A proline on the target, a TerB family tellurite resistance protein, marks one end of a site made of greasy side chains, exposed backbone and scattered charges. A helical minibinder of 93 residues is modelled against it, mainly through its first and fourth helices. All structures and outcomes here are computed, and none has been checked by experiment.

Target sequence: MALIDLFDSGDKKKRLSHIKNLVALAASDGEIDKNELDLIFRIGAKVGLTRDELLRIIQRPESISFRAPESFREKIEQLYDMVLIMMIDGEIHENEVALCKLTAIRLGFKHQIIDRMVHDVIDMLAKGLALNIVLSNLEREYA

Starting binder: SKEVEEVRERAIELTEKLIEKMEKKAKEGDEDAKKALKILRKQLKYLKEGDIEEALKYDKEAREYFKKSPDFDIRRIAYVINLLMLAYILANE

Structure prediction before any mutation:
Amino acid sequence: MALIDLFDSGDKKKRLSHIKNLVALAASDGEIDKNELDLIFRIGAKVGLTRDELLRIIQRPESISFRAPESFREKIEQLYDMVLIMMIDGEIHENEVALCKLTAIRLGFKHQIIDRMVHDVIDMLAKGLALNIVLSNLEREYA
Amino acid sequence: SKEVEEVRERAIELTEKLIEKMEKKAKEGDEDAKKALKILRKQLKYLKEGDIEEALKYDKEAREYFKKSPDFDIRRIAYVINLLMLAYILANE
């Protein structure tokens, strides 16, 4: 097994898990619509998932699990990972920013901080800041 | 395509599973389950006929009942049925 195959396999499982989490988080408010699902599928395609893989994610209710993060740190880690996959090609569009804000609501962040916090995460990721630095900054500012 | 038809068939299977769960509750006297059954049977009819746009209208009505259910499995199944119908529509655009 080539080293690239091992890294690709690990990366793909993580990408699948994040797409599953986006779909599962939408269940918390019961308000996914066609446009949101289309956007989630387009994000999945951006990170290298095939249409068949995306369709298989949603076919089994028992395989769609929502793990509600309990801690602020865990919520930030999930938000960071999701913003990272949305920005994988170096850009983030307005509808993806809107999905980031909705994801933050679904993760349980306070509504009054979401706009600023999401833009801060996007800005820090655009600057190439690592997760531990993003966590430290957000804990200082918003915790 | 084959994957798209699998999505519709899965929505049918899960709708039948919800009907079975609601039939048990209705036999126990649950009036909300009786109302949900009427909606789900219409939804199932249109799913089987391939009229997914019409099935989705009944799904929207049924989900008002299911989103309030304390049973996580019921909420999860209802959510997945909605996802499958939306995915079917997207695949045919």

Each candidate applies its edits to the working design, the best binder so far, and is compared with it.

Q: How does N82M/L86Q compare with the starting binder?

A: It is predicted to bind far worse, with no reliable pose. In helix 4, N82 only grazes the target's I32, while L86 rests on target I32, D33 and K34. A polar glutamine may suit that contact poorly, though either edit could be responsible.

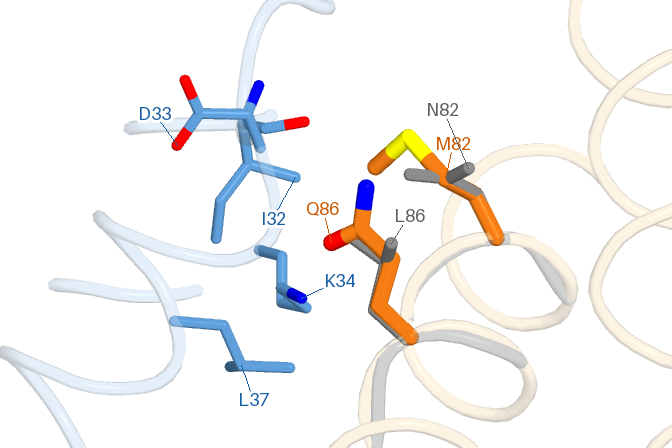
N82M/L86Q is overlaid on the earlier pose near target I32, D33, K34 and L37, with old side chains gray, new ones orange and target residues blue. Each close-up shows one of several predicted models, with close polar atoms joined by dashes; some don't hold up in repeat predictions, and the text doesn't count them.

Q: What does L86I/E93D do?

A: Predicted affinity falls sharply, and the binder's placement becomes uncertain. Isoleucine branches closer to the backbone than leucine, and aspartate shortens the tail residue that forms a salt bridge with target K34. Both plausibly disturb the fit around that lysine.

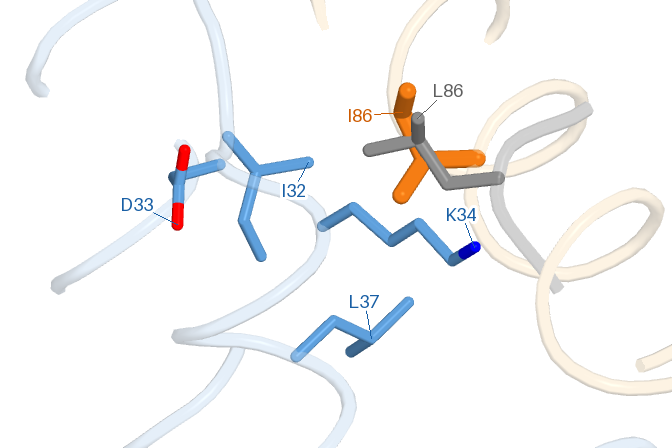
L86I is shown with target I32, D33, K34 and L37.

Q: What happens with L83Y alone?

A: It is predicted to be very harmful, leaving no dependable pose. Binder L83 nestles among target V23, I32, L37 and I58, a hydrophobic pocket probably too tight for a ring with a polar tip.

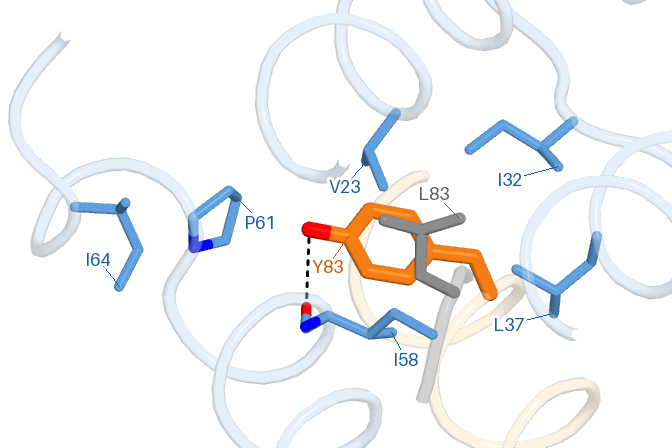
L83Y is shown with target V23, I32, L37, I58, P61 and I64.

Q: How does V80Q fare?

A: It is predicted to bind far better and becomes the working design. Valine only leans on target P61. Glutamine keeps that contact and hydrogen-bonds to the backbone of target I58 and Q59, likely satisfying polar groups that valine cannot. In helix 1, E3 also gains a salt bridge with target R56.

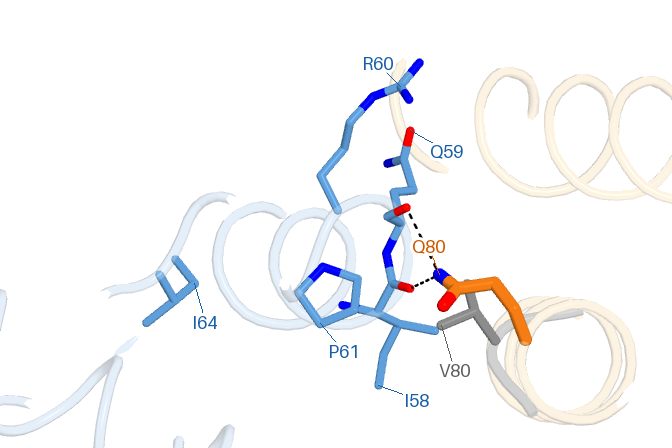
V80Q is shown with target I58, Q59, R60, P61 and I64.

Q: What follows from L86M/A87Y?

A: The candidate is far inferior by the score and cannot be placed with confidence. Binder L86 lies on target I32, and A87 against target I58. Tyrosine may not fit where alanine does, but the methionine could share the blame.

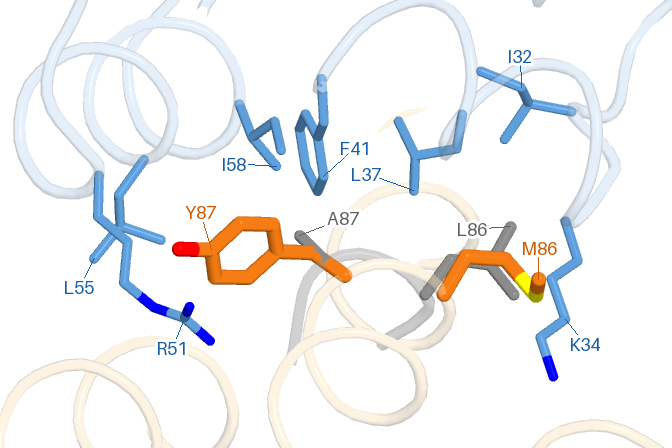
L86M/A87Y is shown with target I32, K34, L37, F41, R51, L55 and I58.

Q: What is the effect of N82A/L90M?

A: Predicted affinity falls. Alanine settles against target I32, but methionine keeps only K34, L37 and D38 of the leucine's target partners, losing F41. Binder Q80 also loses its bond to target I58, so the cost may be spread along helix 4.

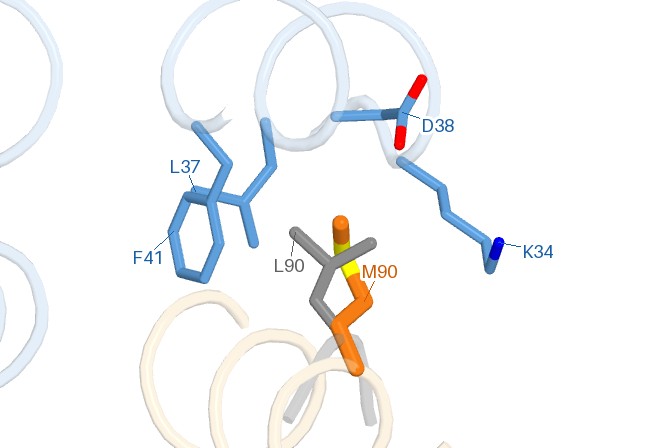
L90M is shown with target K34, L37, D38 and F41.

Q: How does Q80R/N82G perform?

A: It is predicted to bind worse. Arginine retains the glutamine's backbone bonds and its contact with target P61, while glycine gives up a faint touch on target I32. Glycine may loosen the helix, which would fit binder L83 and L90 losing target V23 and F41, respectively.

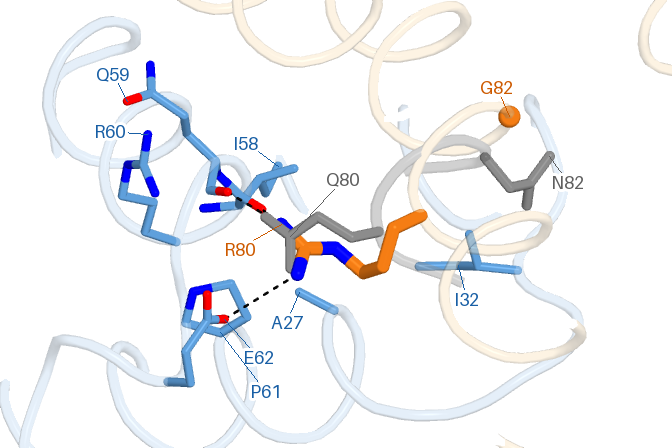
Q80R/N82G is shown with target A27, I32, I58, Q59, R60, P61 and E62.

Q: What about I89Y/A91K?

A: The pair is predicted to destabilize the complex greatly, and no trustworthy pose emerges. Binder I89 touches target K34, while A91 sits on target L55 and makes a backbone hydrogen bond with target R51. Lysine may bring crowding and like charge beside that arginine, though its effect is not isolated.

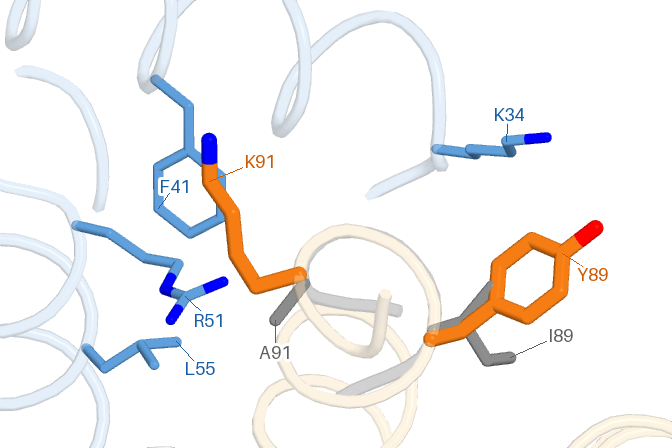
I89Y/A91K is shown with target K34, F41, R51 and L55.

Q: Where does Q80L/E93R lead?

A: Predicted affinity drops steeply. Leucine still touches target P61, but its side chain cannot hydrogen-bond to the neighbouring backbone. Arginine exchanges the salt bridge with target K34 for one with target D38. Either lost interaction could matter.

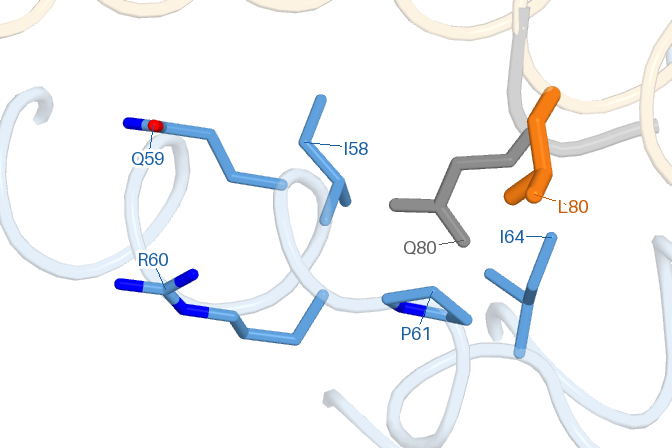
Q80L is shown with target I58, Q59, R60, P61 and I64.

Q: What comes of V4D/Y79Q?

A: It is predicted to be harmless, but no better. Aspartate replaces a glancing contact on target L55 with a salt bridge to target R51. Glutamine trades tyrosine's contact on target G30 for a bond to the backbone of target A27. These gains may only repay the cost of shedding water.

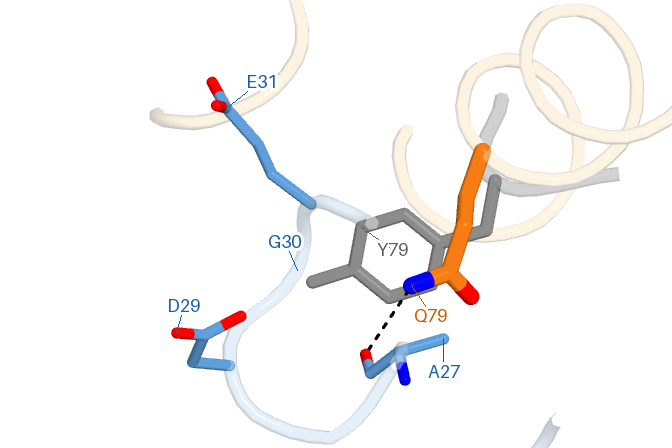
Y79Q is shown with target A27, D29, G30 and E31.

Q: How does V7T/I74V compare?

A: It is superior by the score, and both edits enter the working design. In helix 1, V7 rests on target L55 and Q59, whereas the similarly sized threonine hydrogen-bonds to Q59. Binder E3 also gains a bond to Q59. Position 74 has no lasting target contact either way, so threonine is the likelier contributor.

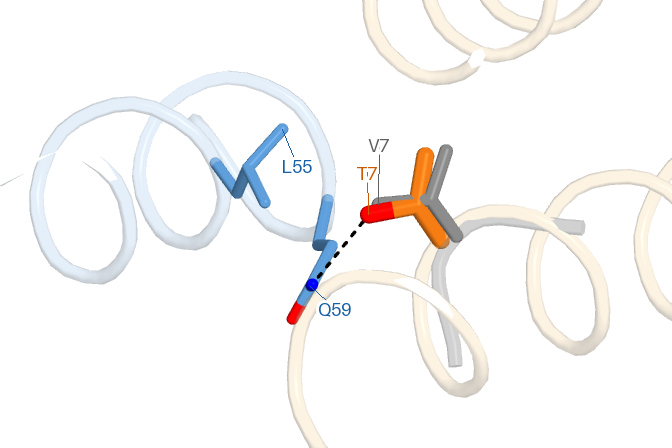
V7T is shown with target L55 and Q59.

Q: What does A87M/A91D do?

A: It is predicted to bind much worse, with no settled pose. Binder A87 lies against target F41 and I58, and A91 against target L55. Even an acid that might pair with target R51 is no remedy, suggesting that at least one position lacks room.

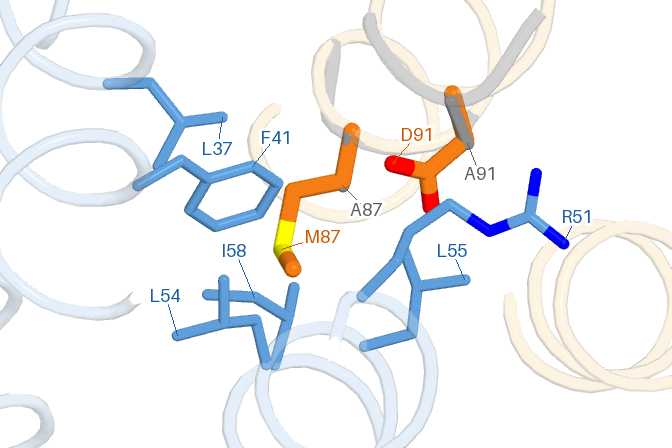
A87M/A91D is overlaid on the earlier pose with target L37, F41, R51, L54, L55 and I58.

Q: What changes with R10F/L90V?

A: Predicted affinity holds about steady. Phenylalanine still touches target Q59 but loses arginine's bond to its backbone and salt bridge with target E62. It also removes a like charge near target R60, perhaps compensating. Valine keeps all of leucine's partners, target K34, L37, D38 and F41.

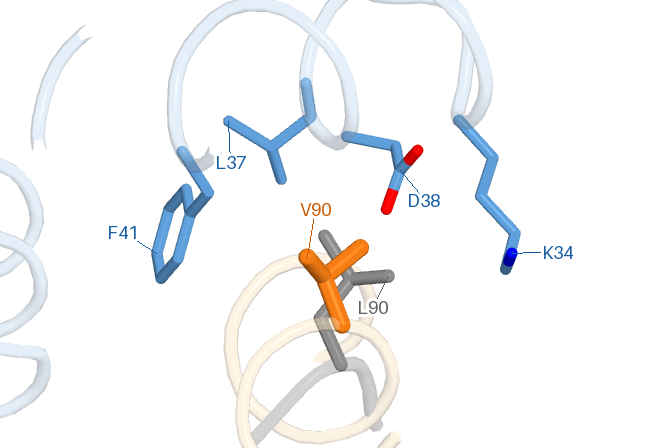
L90V is shown with target K34, L37, D38 and F41.

Q: How does I89V/L90Y fare?

A: It is about level by the score. Valine gives up a marginal contact with target K34. Tyrosine also leaves K34, but covers target L37 and F41 and hydrogen-bonds to target D38, so this patch seems able to accept a ring.

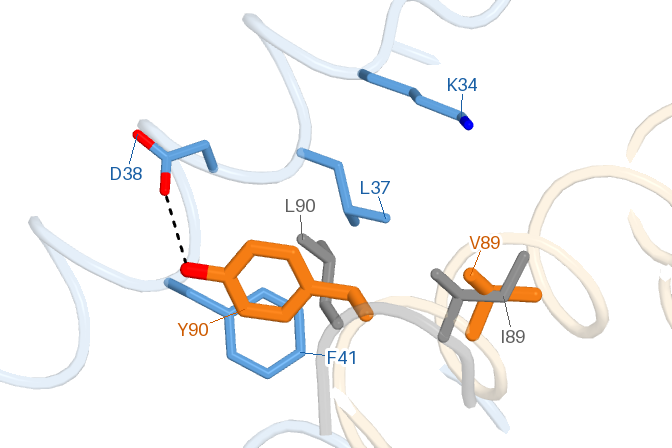
I89V/L90Y is shown with target K34, L37, D38 and F41.

Q: What is the result of Q43E/Y79V?

A: Predicted affinity rises, and the working design takes both edits. Position 43, in helix 2, stays clear of the target, and valine touches target G30 just as tyrosine does. The contacts do not explain the gain.

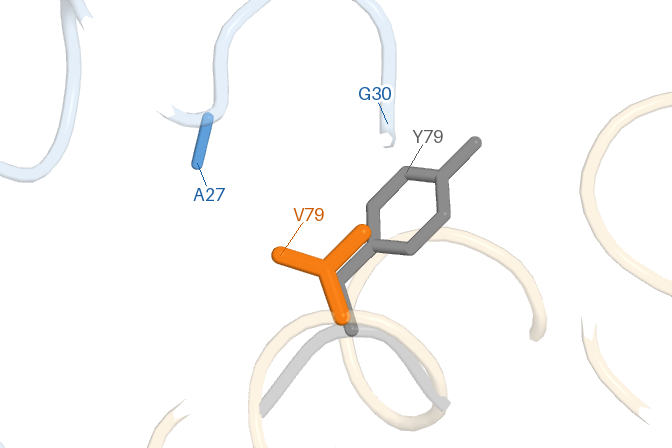
Y79V is shown with target A27 and G30.

Q: What happens with Q80Y/L83I?

A: The pair is predicted to be roughly neutral. Tyrosine loses the bond to the target's I58 backbone but spans target V23 and P61. Isoleucine keeps target V23 and I32 and adds L37 and I58. Extra hydrophobic contact may offset the missing bond.

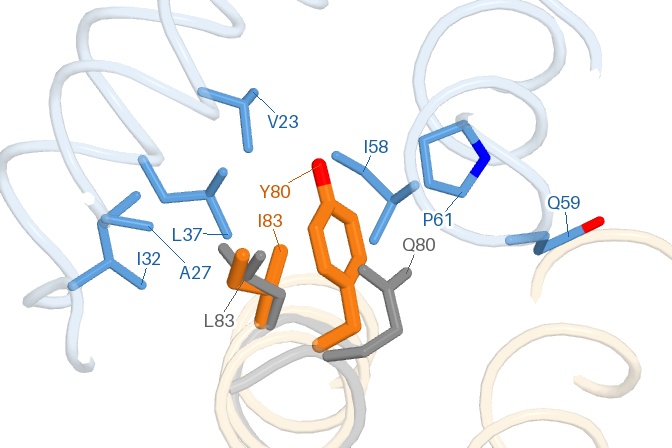
Q80Y/L83I is shown with target V23, A27, I32, L37, I58, Q59 and P61.

Q: How does L86I/L90F perform?

A: It is predicted to be harmful. Phenylalanine preserves the target partners of L90, but isoleucine keeps only target I32, losing D33 and K34. That points toward position 86, although the edits are not tested separately.

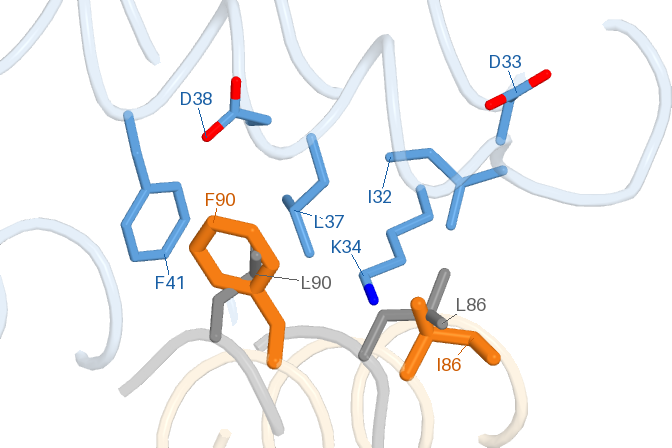
L86I/L90F is shown with target I32, D33, K34, L37, D38 and F41.

Q: What about T7F/E93Y?

A: It is far inferior by the score, and its pose is unresolved. Phenylalanine cannot make threonine's hydrogen bond to target Q59, nor tyrosine the salt bridge with target K34. The added bulk may also interfere.

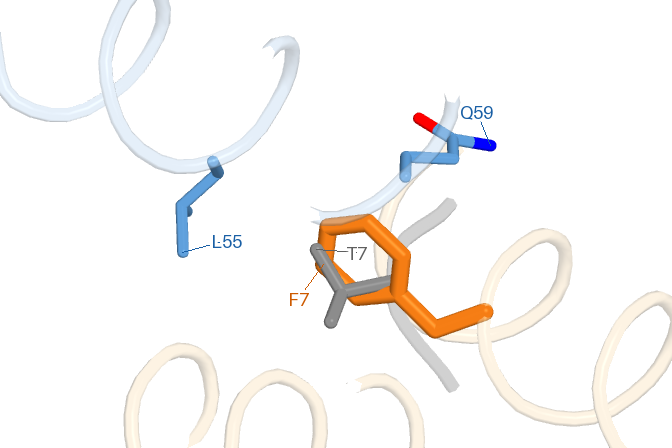
T7F is shown with target L55 and Q59.

Q: What does L83V do alone?

A: Predicted affinity barely moves, so the working design stands. Valine keeps target I32 and trades V23 for I58. The pocket apparently tolerates a smaller aliphatic side chain far more readily than tyrosine.

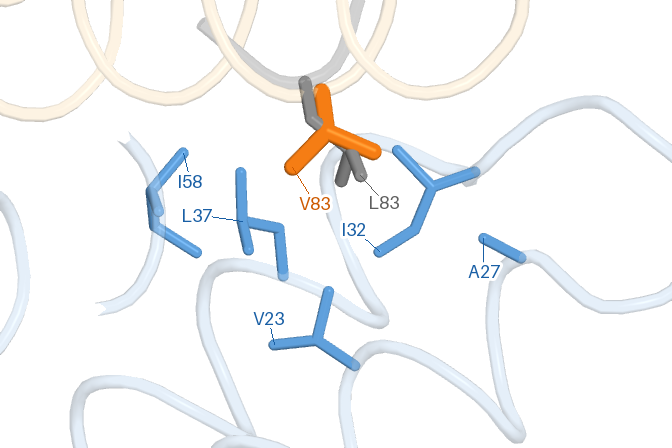
L83V is shown with target V23, A27, I32, L37 and I58.

The best design overall carries V7T/Q43E/I74V/Y79V/V80Q. It is predicted to bind far better than the starting binder, with a confidently modelled interface.

Final binder: SKEVEETRERAIELTEKLIEKMEKKAKEGDEDAKKALKILRKELKYLKEGDIEEALKYDKEAREYFKKSPDFDVRRIAVQINLLMLAYILANE

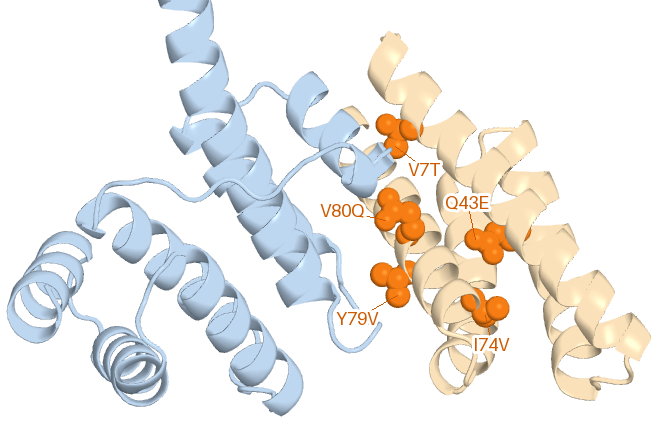
The final complex is shown with the target pale blue, the binder pale orange and side chains that differ from the start as orange spheres.

The predictions favor a binder whose helix 4 lays compact hydrophobic side chains across target V23, I32, L37, F41 and I58. Binder position 83 suits leucine, isoleucine or valine, and L84 covers target I58 and Q59. Leucine at 86 and alanine at 87 and 91 look safest, since every candidate changing them fares worse, though always with two edits at once. Position 90 is more forgiving: valine and tyrosine appear in neutral candidates, while methionine and phenylalanine appear in inferior ones.

Around that core, the predictions favor well-placed polar groups. Glutamine at binder position 80, reaching the target backbone beside P61, is the clearest single gain. Threonine at 7 bonds to target Q59, glutamate at 93 pairs with target K34, and valine suffices at 79. The models argue against tyrosine at 83 and, less certainly, against larger residues at 87 or 91, glycine at 82 and any replacement of E93.